Side-chain changes in a minibinder against a Roseateles FliJ family protein

The target is a flagellar FliJ family protein from an unclassified Roseateles.

Target sequence: MSVLIEKSLDTLIELRGRDLEARQADLAGKQVVCARIEANIERLHALMDGVSTAQAPSLAENTAAYKTSLLELAEGQRRELEQRRQHVEQAREAVLDAARRKQVLEQLLQQSRARAQFARQRQQQKQQDELATQMWSRRPA

Starting binder sequence: MKKKKKKKKKKKKEKKKILASLKKAQKEIEEIFEEFAKTGSDGPFKQFKKIFKKLKKLIKLVESLLKE

Folding the sequences together gives this model.
């Protein structure tokens, strides 16, 4: 009975390990997307700061229009980043859930092995006691 | 005479510097666009189109001022 339970738990733990790895890969991919958006927002702000201020009036108007368009893009990207960060938090919770599910099975396996070890030790002590009794009881009368 | 020629040369050098900065910005924005195109989103495509149009107009204006 306990050997079959332990083999079943080993198989389920491996399956849960594969699920955990899949959730970790999903999280990592989502984190890469967030880092990319963050970096590109910084690049957009650098472009806004890097535009020359020494200009003729008609050049100044077109420069302002260009800067406004960069700002609008950066603001849109910040809204998308917030949504993507929420997806990262959801993926992080999925990793924790997968890890907890695997850990429960690992604890059950540990408990099963501990019970089996205790039962073997108790049986060995009982057999030693029985042998000692048989040795003493076989004395000639 | 000498003072007037030096002032004109300084203005032309400044405009060349602005043009180089704008062309560098154009390349940077192209790289950013390529990064976003990988995500497959339609959202920022129109915004990039506006930016490229306005930047191209700025470059043409500075180039025109350099030829004068």
């Amino acid at each position: 009975m306990s050997v079959l339970i332990e083999k079943s738990l080993d198989t389920l733990i491996e399956l849960r390990g594969r699920d955990l790895e899949a959730r970790q890969a999903d999280l990592a991919g989502k984190q890469v997307v967030c880092a990319r958006i963050e970096a590109n927002i910084e690049r957009l702000h650098a472009l806004m700061d890097g535009v020359s201020t020494a200009q003729a009036p008609s050049l100044a108007e077109n420069t302002a229009a260009y800067k406004t368009s960069l700002l609008e893009l950066a603001e849109g990207q910040r809204r998308e980043l917030e949504q993507r960060r929420q997806h990262v938090e959801q993926a992080r919770e999925a990793v924790l859930d997968a890890a907890r599910r695997k850990q429960v099975l690992e604890q059950l396996l540990q408990q099963s092995r501990a019970r089996a070890q205790f039962a073997r030790q108790r049986q060995q002590q009982k057999q030693q006691d029985e042998l000692a009794t048989q040795m003493w009881s076989r004395r000639p009368a | 005479m000498k003072k007037k020629k030096k002032k004109k040369k300084k203005k032309k050098k400044e405009k060349k510097k602005i043009l180089a900065s704008l062309k560098k910005a154009q390349k940077e924005i192209e790289e950013i666009f390529e990064e976003f195109a990988k995500t497959g989103s339609d959202g920022p495509f129109k915004q990039f189109k506006k930016i490229f149009k306005k930047l191209k107009k700025l470059i043409k204006l500075v180039e025109s001022l350099l030829k004068e």

Every structure and outcome below comes from computational prediction, and none has been measured in an assay.

Step 1. Changing the binder by A25V in helix 1 and K50E in helix 2 reduces predicted binding, so the starting design is kept. A25 only grazes target L47 and Y66, whereas valine rests against L47. K50 lies lightly against target S69, and glutamate there finds no lasting partner. Crowding at position 25 or the charge reversal at 50 could be responsible, but the pairing does not separate them.

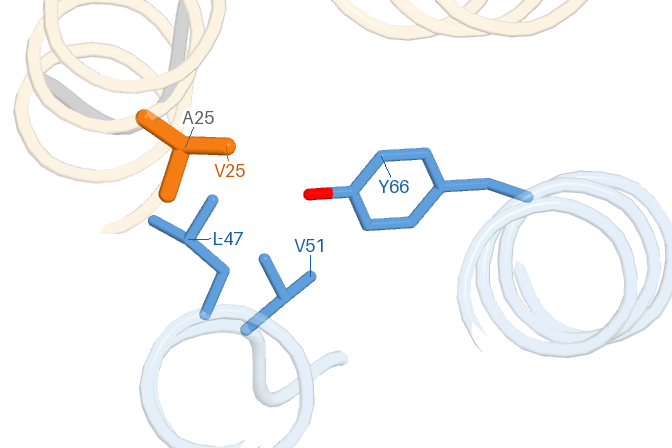
Binder change A25V near target L47, V51 and Y66, with the old side chain in gray, the new one in orange and target residues in blue. Only one of the repeated predictions is pictured each time, with dashes for its possible hydrogen bonds; the text follows the consensus of the predictions, so the two can differ.

Step 2. The pair I29V (helix 1) and Q47R (helix 2) scores level with the start and is not carried forward. The shorter valine loosens the hold that I29 has on target L47 and Y66. Arginine keeps the glutamine's contact with target L73 and adds a salt bridge to E72, while binder K38 and T39 settle against target R36 and V33, respectively. The added contacts bring no net gain.

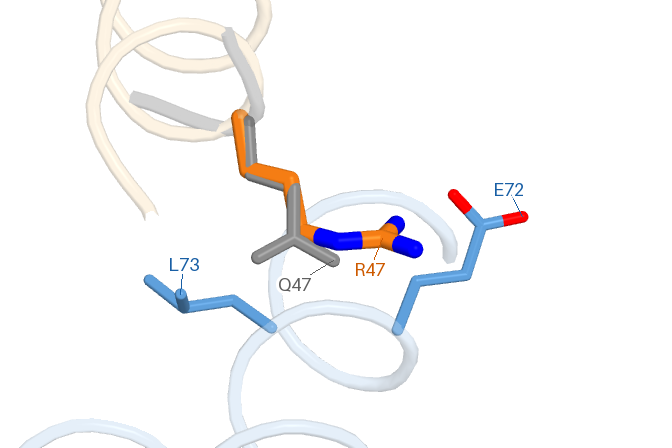
Binder change Q47R with target E72 and L73.

Step 3. E31Y in helix 1 with F48V in helix 2 is predicted to be tolerated, without displacing the start. Tyrosine lies against target R43 in place of the glutamate's salt bridge. Valine largely gives up the contact of F48 with target L73, which binder F36 now reaches. Neither the charge at 31 nor the ring at 48 appears essential, perhaps because other contacts compensate.

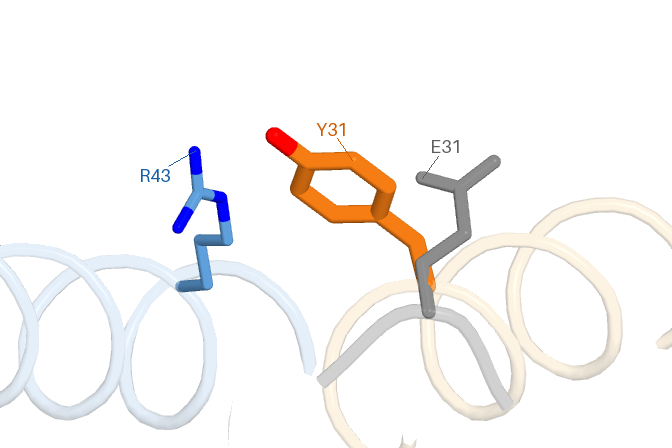
Binder change E31Y with target R43.

Step 4. With I32A in helix 1 and K57R in helix 2, the design scores below the start and is dropped. I32 nestles among target N40, R43 and L44, but alanine only brushes N40 and R43, and the salt bridges from binder E28 and E31 to R43 also disappear. Position 57 stays at the fringe of target N62 with either side chain. The loss of hydrophobic bulk at 32 is therefore the likelier cause.

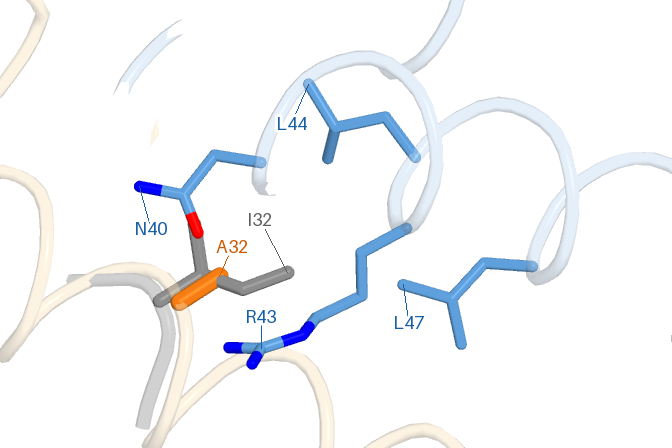
Binder change I32A with target N40, R43, L44 and L47.

Step 5. E14K (helix 1) and K54Y (helix 2) leave predicted binding unchanged, and the start remains the best design so far. E14 has no persistent partner, and lysine just reaches target Q55. Tyrosine preserves the contacts of K54 with target A65 and Y66, and leans on S69 where lysine makes a hydrogen bond. That bond seems dispensable.

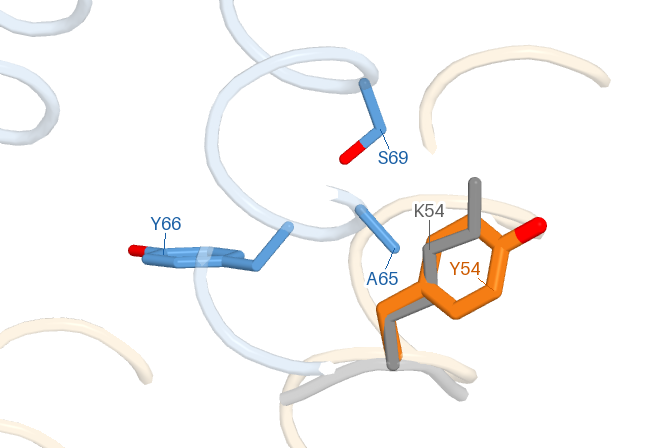
Binder change K54Y with target A65, Y66 and S69.

Step 6. S21K and E28T, both in helix 1, are predicted to be tolerated but are not retained. Serine and lysine at 21 alike skim target G50. Threonine keeps the contact of E28 with target L47 but cannot form its salt bridge to R43. That bridge is apparently not required, possibly because binder E31 can still pair with the same arginine.

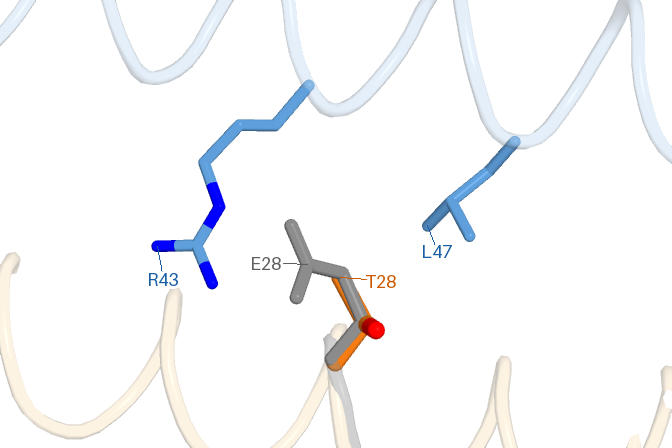
Binder change E28T with target R43 and L47.

Step 7. Combining F36V in helix 1 with L55P in helix 2 is predicted to be severely damaging, and both are discarded. In the start, F36 sits against target N40 and Q77, and L55 against Y66. The variant cannot be placed reliably on the target, so its contacts are unknown. Proline lacks a backbone amide hydrogen and tends to break helices, making L55P the stronger suspect, although the smaller side chain at 36 may contribute.

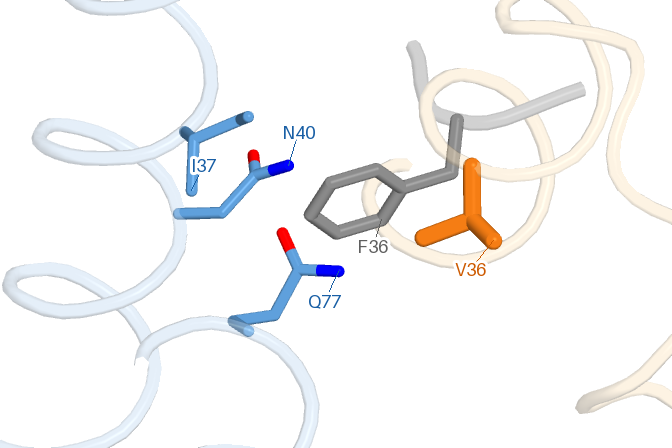
Binder change F36V with target I37, N40 and Q77.

Step 8. I29V in helix 1, now with L61V in helix 2, scores about the same as the start, which stays in place. V29 again makes only glancing contact with target L47 and Y66. V61 keeps the leucine's contact with target L59 but loses N62, while binder T39 gains one with target R36. Both positions seem to accept a slightly smaller aliphatic side chain.

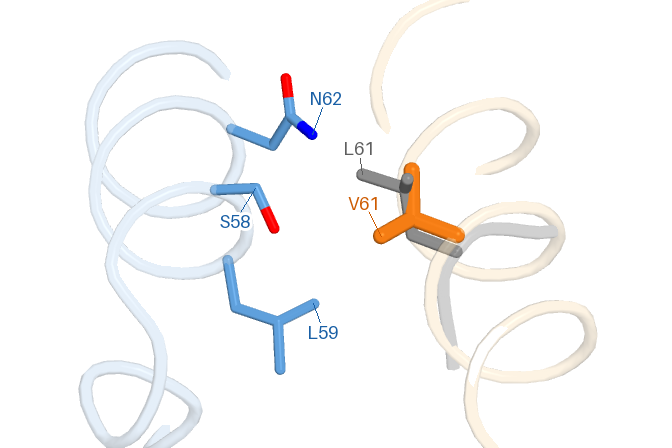
Binder change L61V with target S58, L59 and N62.

Step 9. After the helix 1 changes E14L and A25R, predicted binding is reduced, and neither is kept. Leucine gives position 14 a contact with target Q55. Arginine, far longer than alanine, lies along target L47 and G50 and hydrogen bonds to the L47 backbone, but the salt bridge between binder E28 and target R43 is lost. Together with step 1, this suggests that position 25 has little spare room, although neither step isolates it.

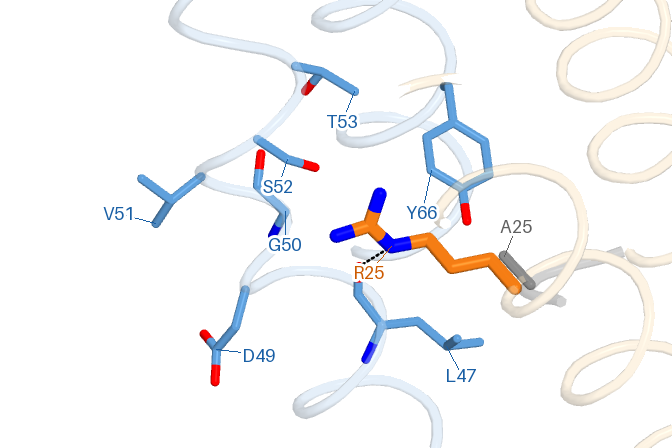
Binder change A25R with target L47, G50, V51 and Y66 among the surrounding residues.

Step 10. E14F in helix 1 and K54R in helix 2 make no appreciable difference to predicted binding, so the start is retained. Phenylalanine reaches target Q55, which the glutamate does not. Arginine stays against target A65 and Y66, trading the lysine's hydrogen bond to S69 for one to the A65 backbone. Lysine, tyrosine and arginine all appear to serve at 54, plausibly because each offers ample nonpolar surface.

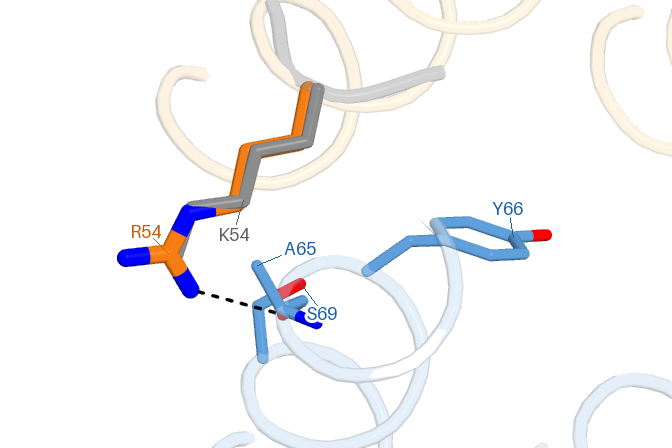
Binder change K54R with target A65, Y66 and S69.

Step 11. The design carrying I51E and L61F, both in helix 2, scores far below the start and is set aside. I51 normally fits among target Y66, S69, L70 and L73, and L61 meets L59 and N62. No dependable binding arrangement emerges for the variant. Burying a carboxylate in the largely hydrophobic patch around position 51 would be costly and is a likely explanation, though the bulkier residue at 61 may add to the damage.

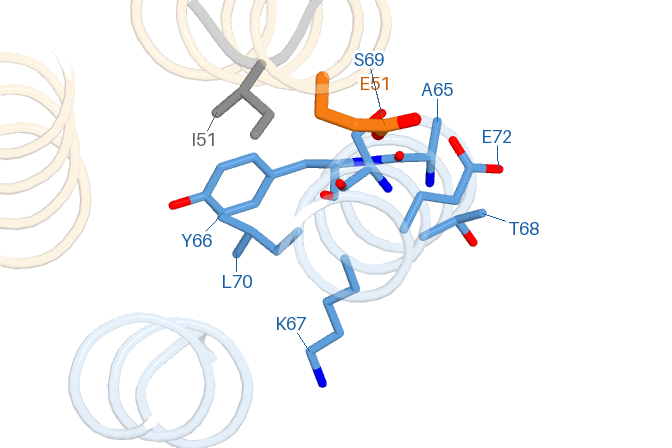
Binder change I51E, with the variant overlaid on the earlier design's pose, near target Y66, S69, L70 and E72.

Step 12. With E14Y in helix 1 and L61I in helix 2, predicted binding is unchanged, and the start again stands. Tyrosine rests on target Q55 and hydrogen bonds to its backbone, while isoleucine reproduces the leucine's contacts with target L59 and N62. None of the side chains that reach Q55 from position 14 has accompanied an improvement, which suggests that this contact contributes little.

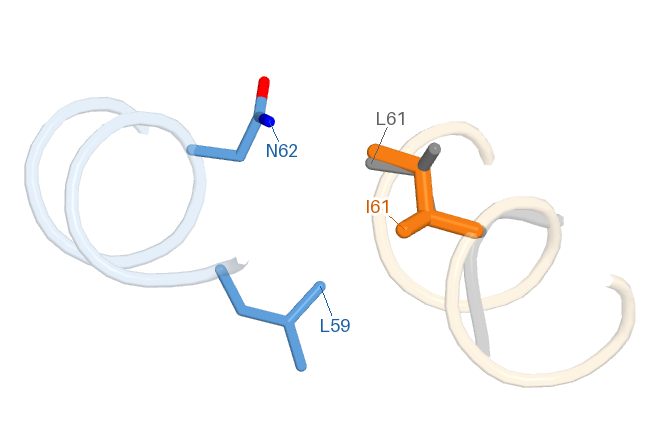
Binder change L61I with target L59 and N62.

Step 13. E28D (helix 1) together with L61F (helix 2) is predicted to be damaging and is not adopted. Aspartate retains both the salt bridge to target R43 and the contact with L47. Phenylalanine keeps target L59 but exchanges N62 for S58. Since valine also loses N62 without penalty, the ring's bulk is a more plausible cause than that lost contact. The milder drop here also points to I51E as the main problem in step 11.

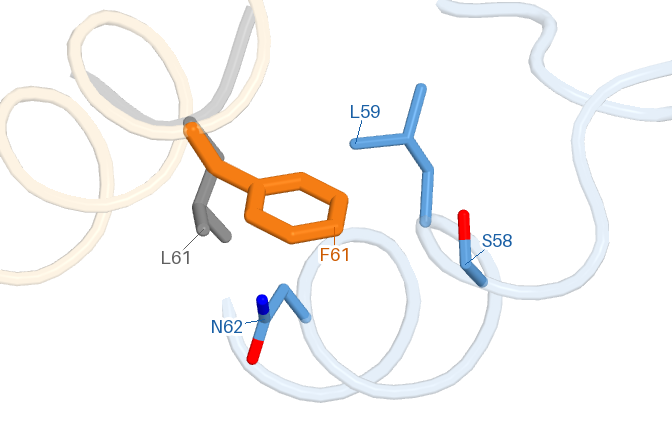
Binder change L61F with target S58, L59 and N62.

Step 14. I18L in helix 1 and L55R in helix 2 score on a par with the start and are not carried forward. I18 hardly reaches target S52, whereas leucine engages L59. Arginine maintains the contact of L55 with target Y66, presumably through its aliphatic stem. Binder L22 gains a contact with Y66 as I51 loses its own. Tolerance of arginine at 55 fits the idea that proline harms the helix in step 7.

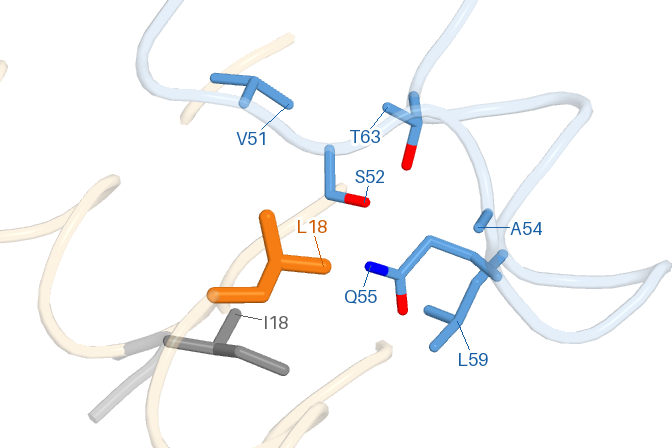
Binder change I18L with target S52, Q55, L59 and T63 among the surrounding residues.

Step 15. I18Y and T39I, both in helix 1, improve predicted binding, and this variant becomes the best design so far. Where isoleucine only skims target S52, Y18 lies against S52, Q55 and L59 and hydrogen bonds to T63. T39 brushes target R36, and I39 extends similarly light contact to V33, I37 and R84. Binder K54 loses its hydrogen bond to target S69. The tyrosine's combination of ring and hydroxyl, which leucine lacks, probably explains much of the gain, but T39I may share the credit.

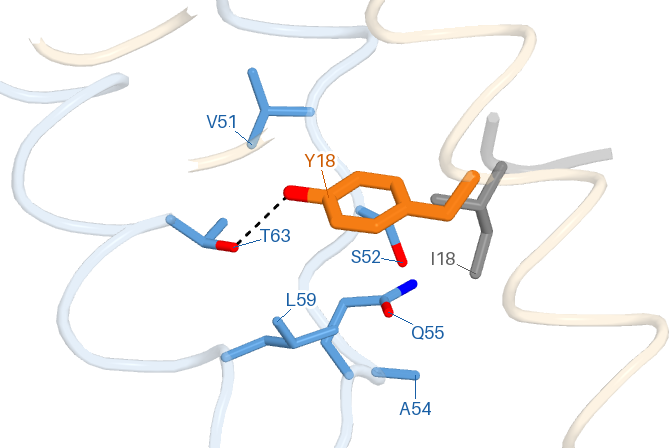
Binder change I18Y with target S52, Q55, L59 and T63 among the surrounding residues.

Step 16. Adding E35Y and F36N in helix 1 is predicted to be advantageous, and both are carried forward. E35 only approaches target R36, N40 and R43, whereas Y35 lies firmly against R36. F36, which by now contacts target Q77 and E80, gives way to an asparagine that hydrogen bonds to Q77. Binder L22, A25 and I39 gain contacts with target Y66, L47 and I37, respectively, while I29 loses Y66. An amide may suit these polar neighbors better than a phenyl ring, and tyrosine pairs well with arginine, but the two effects are not separated.

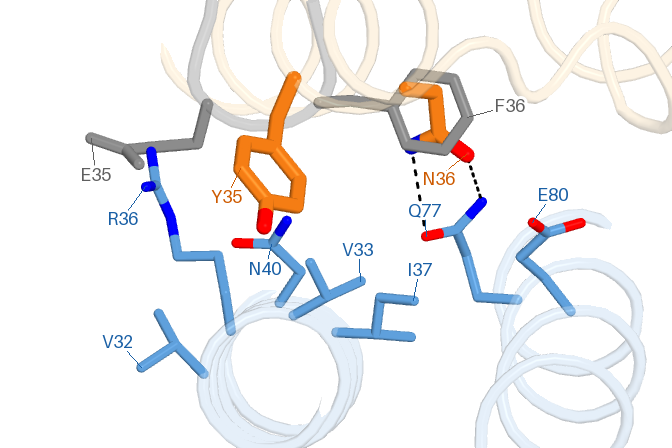
Binder changes E35Y and F36N with target R36, N40, Q77 and E80 among the surrounding residues.

Step 17. K11E in helix 1 with I51L in helix 2 scores level with the best design so far and is not retained. Position 11 has no stable contact with the target under either charge. Leucine meets the same target residues as isoleucine, namely Y66, S69, L70 and L73. Set beside step 11, this suggests that hydrophobic character matters more at 51 than exact branching.

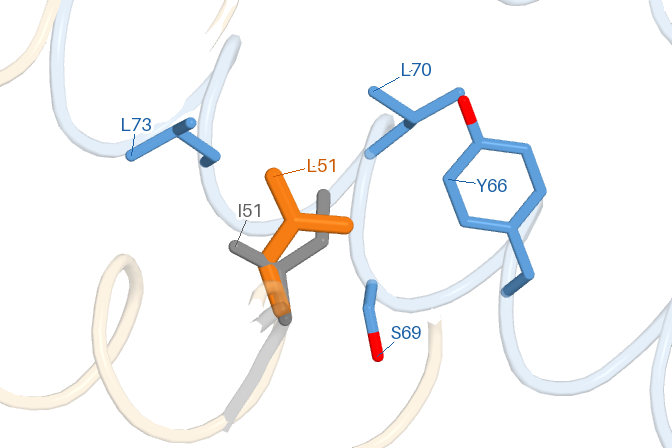
Binder change I51L with target Y66, S69, L70 and L73.

The best design overall is that of step 16, which carries I18Y, E35Y, F36N and T39I. It scores far above the start, and its interface is predicted with confidence.

Final binder sequence: MKKKKKKKKKKKKEKKKYLASLKKAQKEIEEIFEYNAKIGSDGPFKQFKKIFKKLKKLIKLVESLLKE

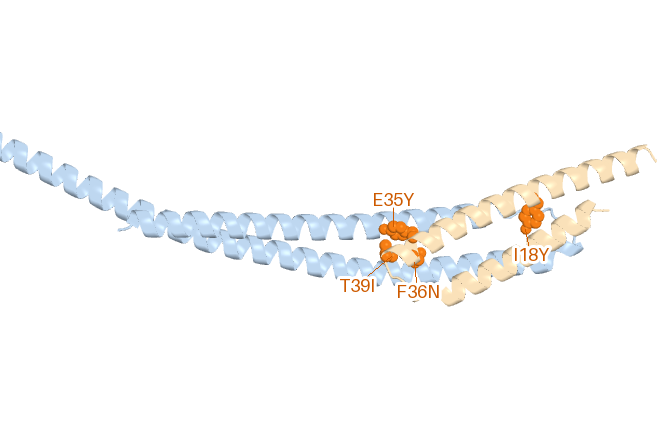
The final complex, with the target in pale blue, the binder in pale orange and the side chains that differ from the start as orange spheres.

The predictions favor two intact binder helices with a hydrophobic center. Binder position 51 calls for isoleucine or leucine against target Y66, L70 and L73, and position 32 for a substantial aliphatic side chain against N40, R43 and L44. Alanine is the safest choice at binder position 25, beside target L47, and leucine, isoleucine or valine suits position 61, beside L59.

Around this center, the favored design places binder Y18 against target S52 and Q55 with a hydrogen bond to T63, Y35 against R36, N36 within hydrogen-bonding reach of Q77, and I39 against V33, I37 and R84. These residues arrive in pairs, so their individual shares are inferred. Binder E28 and E31 form salt bridges with target R43, though either can be replaced, and binder K50 pairs with target E72. Binder positions 11, 14 and 54 appear permissive.

With the same caution about paired changes, the predictions argue against a charge at binder position 51, proline at 55, alanine at 32, larger side chains at 25 and phenylalanine at 61. Reversing the charge at 50 is also suspect, since it would set an acid near target E72.